# A helical minibinder for a Paenibacillus RCK protein

The target, an RCK N-terminal domain-containing protein from Paenibacillus: MEHQSELITYTLVAAPCVIGENFVKLLHIYQRPFAVLVNNSVEKQRMKQLGAKHIIEVDTVHHEAWEVPELPIGDVYLFEDSLTLCCRYLQMVRSWTTGNIVVVKTNPTPRLIYKALGADHVVHTNKDQVSFLLRSERPVG

The starting minibinder, 75 residues long: NDAREELVVAKEFIAFNRELIREAKREIRRMRGPGNRRRRRRLERRLRWVEEQLRRLEAALREVRREMREEAAAQ

Backbone model:
């Protein structure tokens, strides 16, 4: 038993869409420490079915998000389903981590608002191509 | 078009953040006793965070508007 294990940080994923669910499945299969971010009970149950053990449910409509989760968050992947939801998640998670926050889109339309809200990277990918995100080291800068 | 959609969402998110600021200020006013100092300071830090996000949103909104004006002038 290692008593001096460094703090394990958890990859945080918001996956209100299929490509995001594929990424969650990959993290589960490769046994990476991860948590999922949801804003409703239907998605919560879906994430449990995909193998998520750490589920953070938040209220994205009302002013309830003053608490930082106790789980140490490293990098964050926000899979875009709607512009509005992604912005609200981004605002909440920016203060939760010093790691990189990546917004993942399948729509190629550029969005200035995501970088303004503190996204470190906004990436575009095809619907079924998420494995490259596992190979990425945290970008410098 | 896409710039107009982003403008609409930015305006809505600005309104959302202004409501967050109003709620935080009301809550801070309720935390006047000495037993609330730590909680009050935490909320004050969050308020400053939201205010900074609002400044960033307003800057993004100005940039979107500038791009729309430049596109119209080039036609």
């Amino acid at each position: 038993m290692e008593h001096q294990s460094e703090l394990i940080t958890y990859t945080l994923v918001a996956a209100p869409c299929v490509i995001g669910e594929n990424f969650v499945k990959l993290l589960h299969i490769y046994q990476r420490p991860f948590a999922v971010l949801v804003n409703n009970s239907v998605e919560k149950q879906r994430m449990k079915q995909l193998g998520a053990k750490h589920i953070i449910e938040v209220d994205t409509v009302h002013h309830e998000a003053w608490e930082v989760p106790e789980l140490p968050i490293g990098d964050v992947y926000l899979f875009e389903d709607s512009l509005t939801l992604c912005c609200r998640y981004l605002q909440m998670v920016r203060s939760w981590t010093t790691g990189n926050i990546v917004v993942v889109k399948t729509n190629p339309t550029p969005r200035l608002i995501y970088k303004a809200l503190g996204a470190d990277h906004v990436v575009h990918t095809n619907k079924d191509q998420v494995s490259f995100l596992l190979r990425s080291e945290r970008p410098v800068g | 078009n896409d710039a107009r959609e982003e403008l609409v969402v930015a305006k809505e998110f600005i309104a959302f953040n202004r409501e967050l600021i109003r709620e935080a200020k009301r809550e801070i006013r309720r935390m006047r006793g000495p037993g609330n100092r730590r909680r009050r300071r935490r909320l004050e830090r969050r308020l400053r965070w939201v205010e900074e996000q609002l400044r960033r949103l307003e800057a993004a909104l100005r940039e979107v508007r500038r791009e729309m004006r430049e596109e119209a002038a080039a036609q």

The site spans three stretches of the target: a loop carrying His63 and Trp66, a helix running through Leu83 to Ser95, and a loop and helix from Thr109 to Leu117. Two binder helices lie across them. All structures and binding outcomes here are computed predictions, not measurements.

Each mutant is made from the best design so far and compared with it. Substitutions are always in the binder, and carry forward only where stated.

## Along the target's central helix

Q: Binder Arg46, on helix 2, rests on target Trp66 and hydrogen-bonds to target Ser95. What does Arg46Asp do?

A: Predicted binding is reduced, and the binder cannot be placed reliably. A short, negatively charged side chain is probably a poor cover for the tryptophan ring.

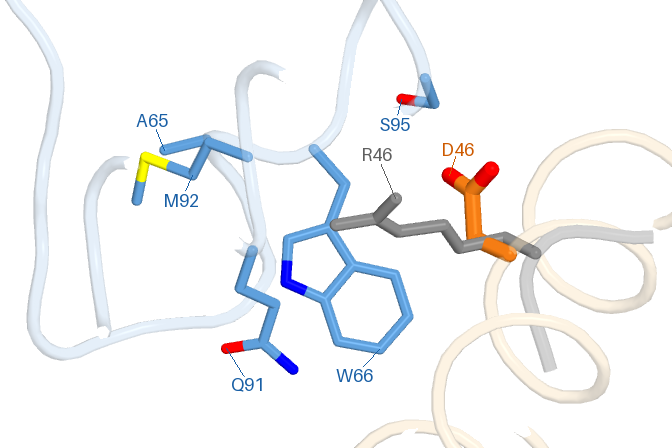
Arg46Asp near Trp66 and Ser95, with the old side chain gray, the new one orange and target residues blue. The close-ups each come from a single predicted structure, whose polar contacts are dashed; the discussion ignores those that don't recur across predictions.

Q: On helix 1, binder Val9 touches target Leu83. How does Val9Ile fare?

A: It comes out behind in the prediction, with no dependable pose. Isoleucine adds just one carbon, so space here may be tight.

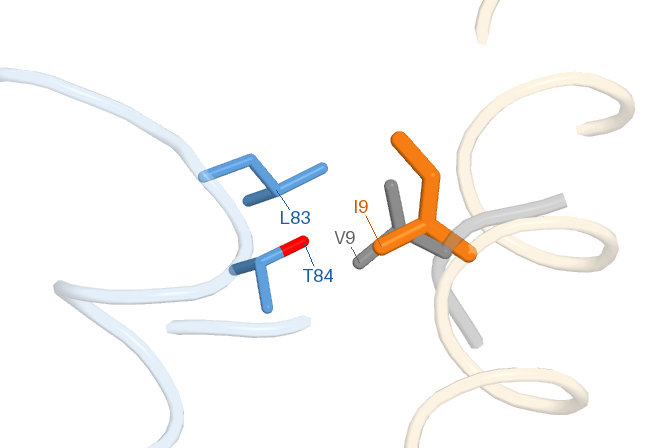
Val9Ile beside target Leu83 and Thr84.

Q: Binder Trp49 lies against target Arg94 and Ser95. What happens with Trp49Leu?

A: Predicted binding is improved, making this the best design so far. Leucine keeps the Ser95 contact, while binder Gln53 now touches target Leu117 and hydrogen-bonds to its backbone. Removing the bulky ring may let helix 2 settle closer.

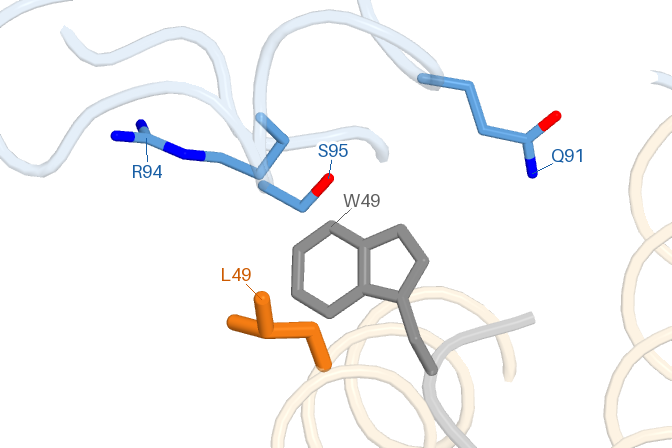
Trp49Leu with target Gln91, Arg94 and Ser95.

## Around target Arg111

Q: Binder Glu6 touches target Arg111 and Ile113 and hydrogen-bonds to the target backbone at Leu112 and Ile113. Binder Ala60 grazes target Leu112 and Ala116. What about Glu6Gly/Ala60Val?

A: The pair is expected to reduce affinity sharply, and its placement is uncertain. Glycine cannot make glutamate's side-chain hydrogen bonds and tends to loosen helices, though valine may share the blame.

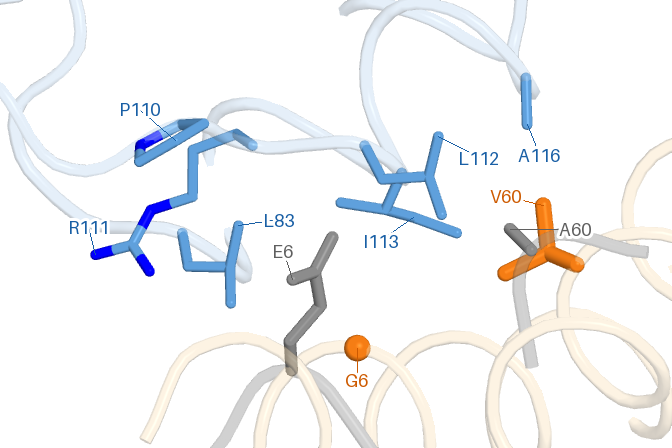
Glu6Gly/Ala60Val with target Arg111, Leu112, Ile113 and Ala116.

Q: Binder Glu5 leans on target Leu83 and forms a salt bridge with target Arg111. What is the effect of Glu5Met?

A: It is expected to hurt. Methionine only brushes Leu83, and the distant binder residues Ala24 and Leu43 lose contact with target Trp66. The salt bridge may help orient the whole binder.

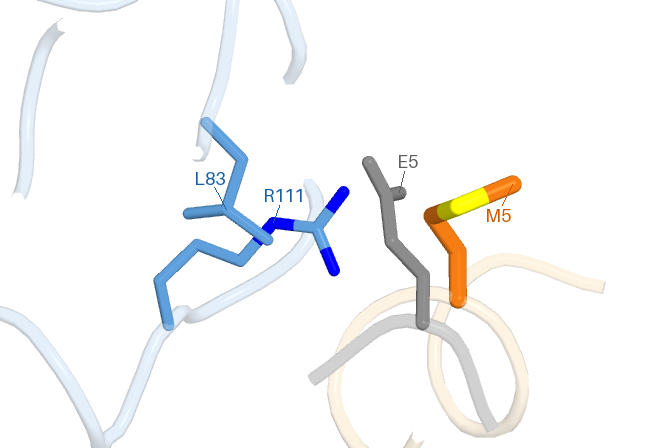
Glu5Met near target Leu83 and Arg111.

## Facing the target's His63 loop

Q: Binder Phe16 sits against target His63 and Gln91. Where does Phe16Glu land?

A: Predicted binding is essentially unchanged. Glutamate forms a salt bridge with target Arg88, but binder Gln53 and Glu63 lose their packing against target Leu117 and Leu112, respectively. The gain and losses may cancel.

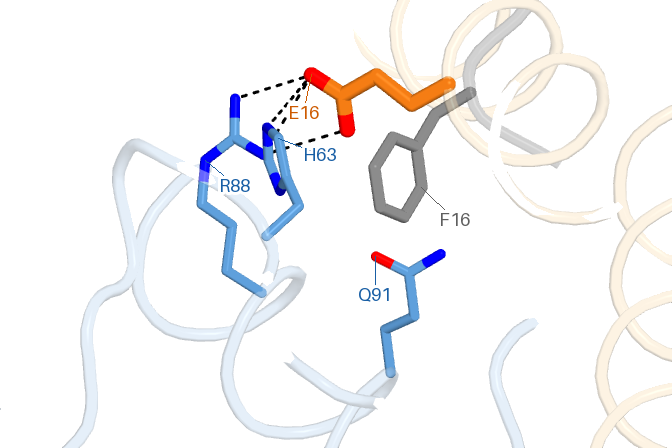
Phe16Glu among target His63, Arg88 and Gln91.

Q: Binder Glu27, on helix 1, has no consistent partner on the target. What does Glu27Arg bring?

A: It comes out about level in the prediction. Arginine makes a salt bridge with target Glu64 and a hydrogen bond to its backbone. Such pairs compete with water at an interface's rim, which may be why they add little.

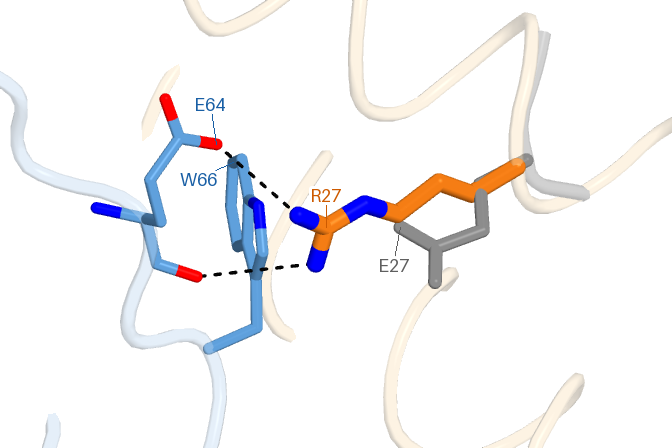
Glu27Arg near target Glu64 and Trp66, with the old binder laid onto the new pose.

## The target's Leu112 helix

Q: Binder Arg56, on helix 2, lies against target Ala116. How does Arg56Val compare?

A: Predicted binding is reduced. Valine still touches Ala116, but binder Leu49 loses target Ser95. Valine's branching suits helices poorly and may shift this one.

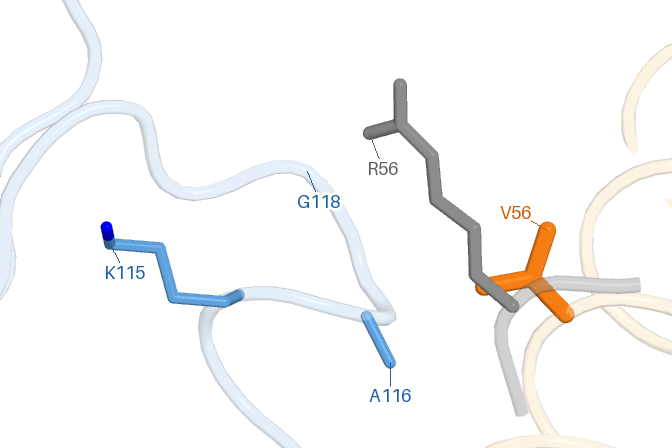
Arg56Val beside target Lys115 and Ala116.

Q: Farther along helix 2, binder Glu63 touches target Leu112. What follows from Glu63Asn?

A: Expected affinity stays about the same. Asparagine makes no lasting contact; binder Phe16 gains target Arg88, while binder Glu5 slips off target Leu83. This contact with Leu112 appears dispensable.

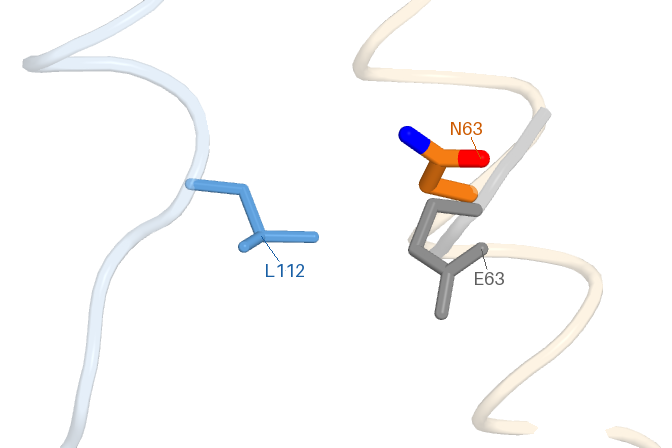
Glu63Asn with target Leu112.

Q: Binder Glu6 hydrogen-bonds to the backbone at the start of this target helix. What does Glu6Tyr do?

A: The mutant falls behind in the prediction and has no trustworthy pose. A helix's first turn exposes backbone NH groups that suit a carboxylate, and a large neutral ring is probably a poor substitute.

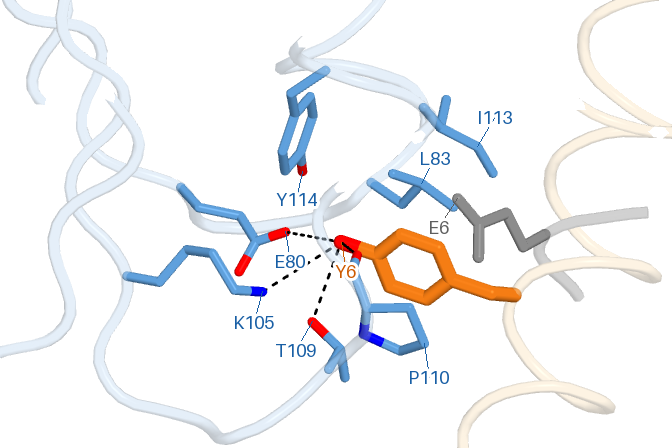
Glu6Tyr near target Leu83, Pro110, Ile113 and Tyr114.

## The middle of the site and its flanks

Q: Binder Phe13 nestles among target Cys87, Arg88, Gln91 and Leu117, and binder Asn17 hydrogen-bonds to that same Gln91. What happens with Phe13Asp/Asn17Leu?

A: Predicted binding is greatly reduced, and no reliable complex emerges. Burying a charge where a ring sat is a plausible cause, but the two substitutions cannot be separated here.

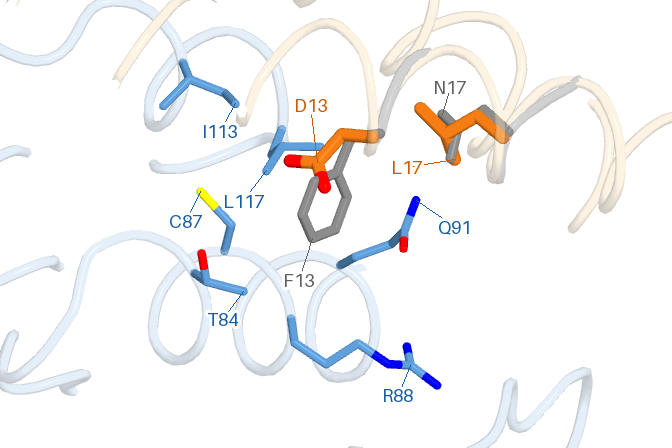
Phe13Asp/Asn17Leu laid onto the earlier design's pose, with target Cys87, Arg88, Gln91 and Leu117.

Q: Binder Glu6 sits by target Arg111. Binder Arg46 now touches target Trp66 and Ser95 and hydrogen-bonds to the backbone of target Ala65. How does Glu6Lys/Arg46Pro fare?

A: It comes out far behind in the prediction, with its pose unresolved. Lysine brings positive charge toward Arg111, and proline tends to break helices. Either or both could be responsible.

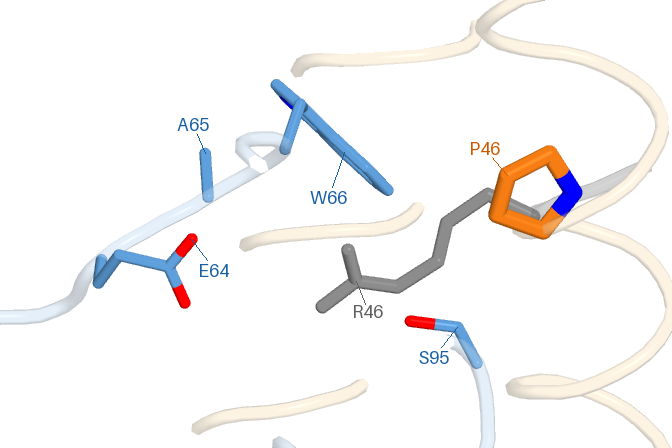
Arg46Pro laid onto the earlier design's pose, near target Ala65, Trp66 and Ser95.

Q: Binder Glu6 reaches the backbone of target Leu112 and Ile113. What about Glu6Asp, which keeps the charge on a shorter side chain?

A: It is expected to reduce affinity. Aspartate touches target Arg111 and forms a salt bridge with it, but the backbone hydrogen bonds disappear. Reach seems to matter as well as charge.

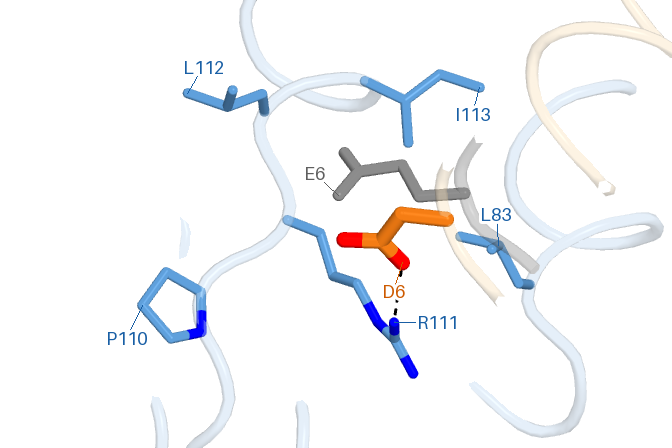
Glu6Asp with target Arg111, Leu112 and Ile113.

Q: Binder Glu5 and Glu6 both contact target Arg111. What does Glu5Met/Glu6Asp give?

A: Predicted binding is reduced, as with each substitution alone. The pose is too uncertain to read contacts from, but neither change appears to rescue the other.

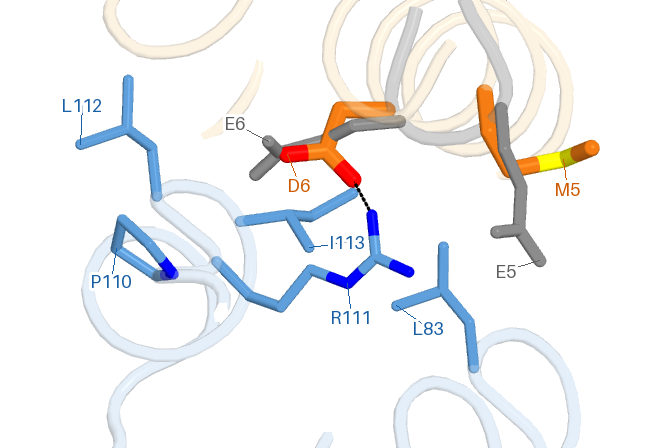
Glu5Met/Glu6Asp near target Leu83, Arg111 and Ile113.

Q: Binder Glu5 touches target Leu83 and pairs with target Arg111. How does Glu5Arg compare?

A: This is expected to hurt, and the binder finds no clear placement. Swapping a salt bridge for two neighboring positive charges is the likely cost.

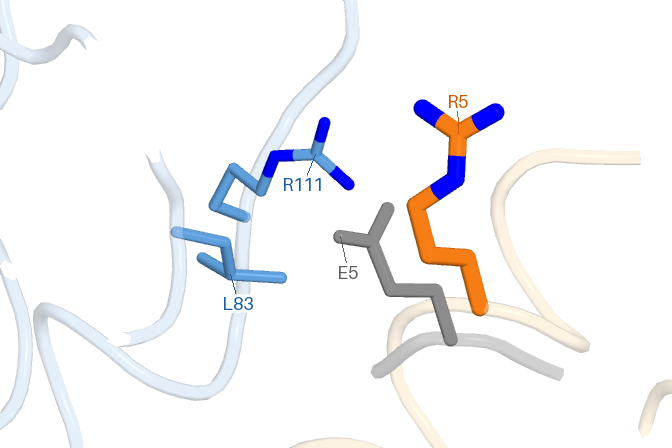
Glu5Arg beside target Leu83 and Arg111.

## From target Cys87 to Trp66

Q: Binder Phe13 contacts target Cys87, Arg88, Gln91 and Leu117. What is the effect of Phe13Met?

A: Predicted binding is greatly improved, and this becomes the best design so far. Methionine keeps Cys87, Arg88 and Gln91. Binder Val9 gains target Cys87 and binder Phe16 gains target Arg88, although binder Asn17 loses its hydrogen bond to Gln91. A slimmer, flexible nonpolar side chain may let helix 1 fit more snugly.

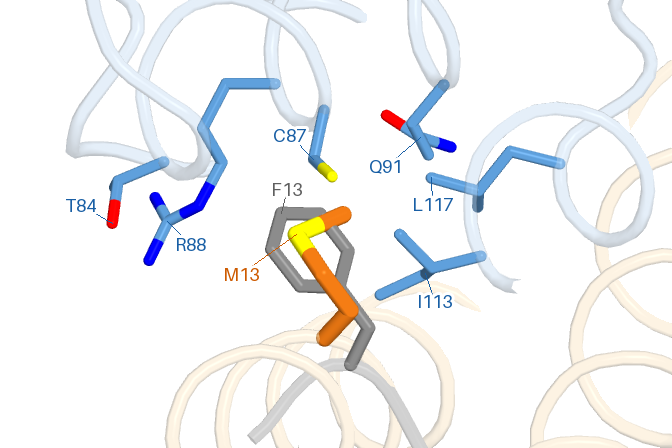
Phe13Met among target Cys87, Arg88, Gln91 and Leu117.

Q: Binder Leu20 rests on target His63 and Trp66, and binder Leu49 on target Ser95. Where does Leu20Asn/Leu49Ser land?

A: It lands far behind in the prediction. Asparagine still touches both rings, but serine has no steady partner. Binder Arg46 loses target Val68 and its bond to the target Ala65 backbone, and binder Gln53 its bond to target Leu117, though binder Asn17 regains target Gln91. Lost nonpolar surface at either position could explain the result.

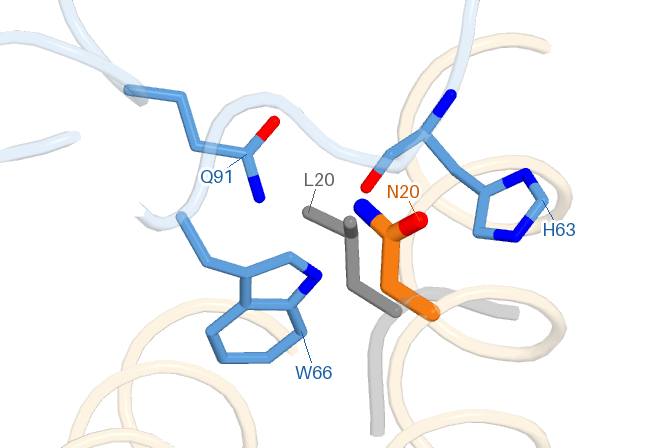
Leu20Asn with target His63, Trp66 and Gln91.

Q: Binder Asn17 now only skims target Gln91, and binder Glu27 has no stable contact. What happens with Asn17Thr/Glu27Lys?

A: The pair is expected to enhance affinity, and both substitutions carry forward. Threonine hydrogen-bonds to Gln91, while lysine grazes target Glu64 and Trp66. Binder Arg56 gains a bond to the target Ala116 backbone, and binder Val9 loses target Cys87. The restored Gln91 bond may contribute, but neither substitution is tested alone.

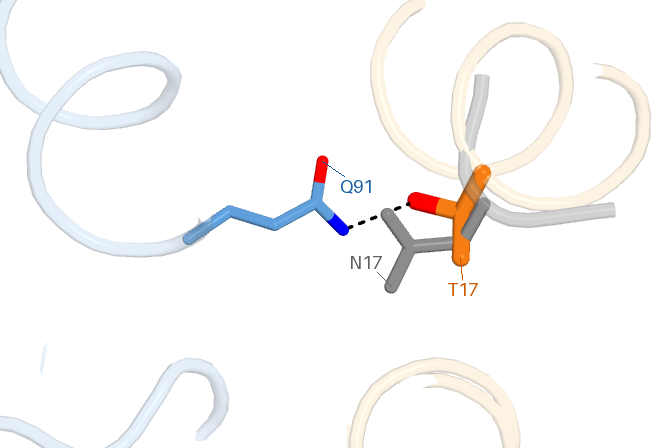
Asn17Thr beside target Gln91.

Q: Binder Arg46 now touches target Trp66, Val68 and Ser95 and hydrogen-bonds to the Trp66 backbone. What does Arg46Val do?

A: Predicted binding is about unchanged, so arginine stays. Valine retains the Trp66 and Ser95 contacts without the hydrogen bond. Together with Arg46Asp in the starting design, this suggests that packing matters more here than positive charge.

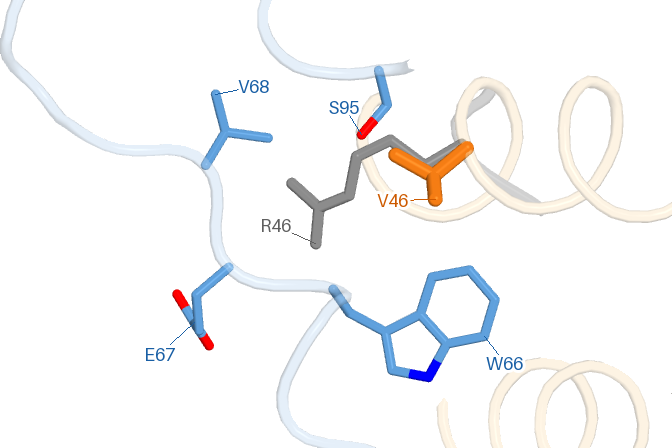
Arg46Val with target Trp66, Val68 and Ser95.

## What this target wants

The best design overall carries Phe13Met/Asn17Thr/Glu27Lys/Trp49Leu. It comes out far ahead of the start in the prediction, with a confidently modelled interface.

Its sequence: NDAREELVVAKEMIAFTRELIREAKRKIRRMRGPGNRRRRRRLERRLRLVEEQLRRLEAALREVRREMREEAAAQ

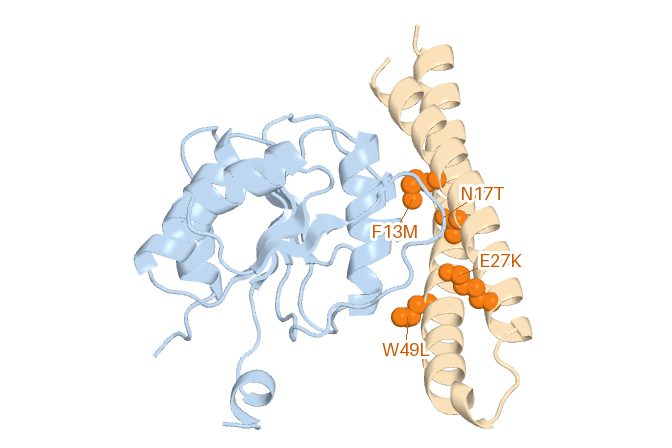
The final complex, with the target pale blue, the binder pale orange and side chains that differ from the start as orange spheres.

Near target Arg111, the predictions favor glutamate at binder positions 5 and 6: one for the salt bridge, the other to reach the backbone of target Leu112 and Ile113. Along the central target helix, they favor moderately sized nonpolar binder residues: Val9, Met13 and Leu49, with Met13 giving the largest predicted gain. Binder Thr17, favored together with Lys27, supplies a hydrogen bond to target Gln91.

Target Trp66 appears to want nonpolar cover, which binder Leu20 and either arginine or valine at position 46 provide. At binder position 56, arginine is favored over valine. Binder positions 16, 27 and 63 tolerate the single substitutions tried, and new salt bridges from 16 or 27 bring no predicted gain.

The predictions argue against shortening binder Glu6, removing or reversing the charge at 5 or 6, enlarging Val9, or placing aspartate at 46. Less directly, since they appear only in pairs, they also caution against glycine or proline within the helices, a charge at 13, and polar replacements for the leucines at 20 and 49.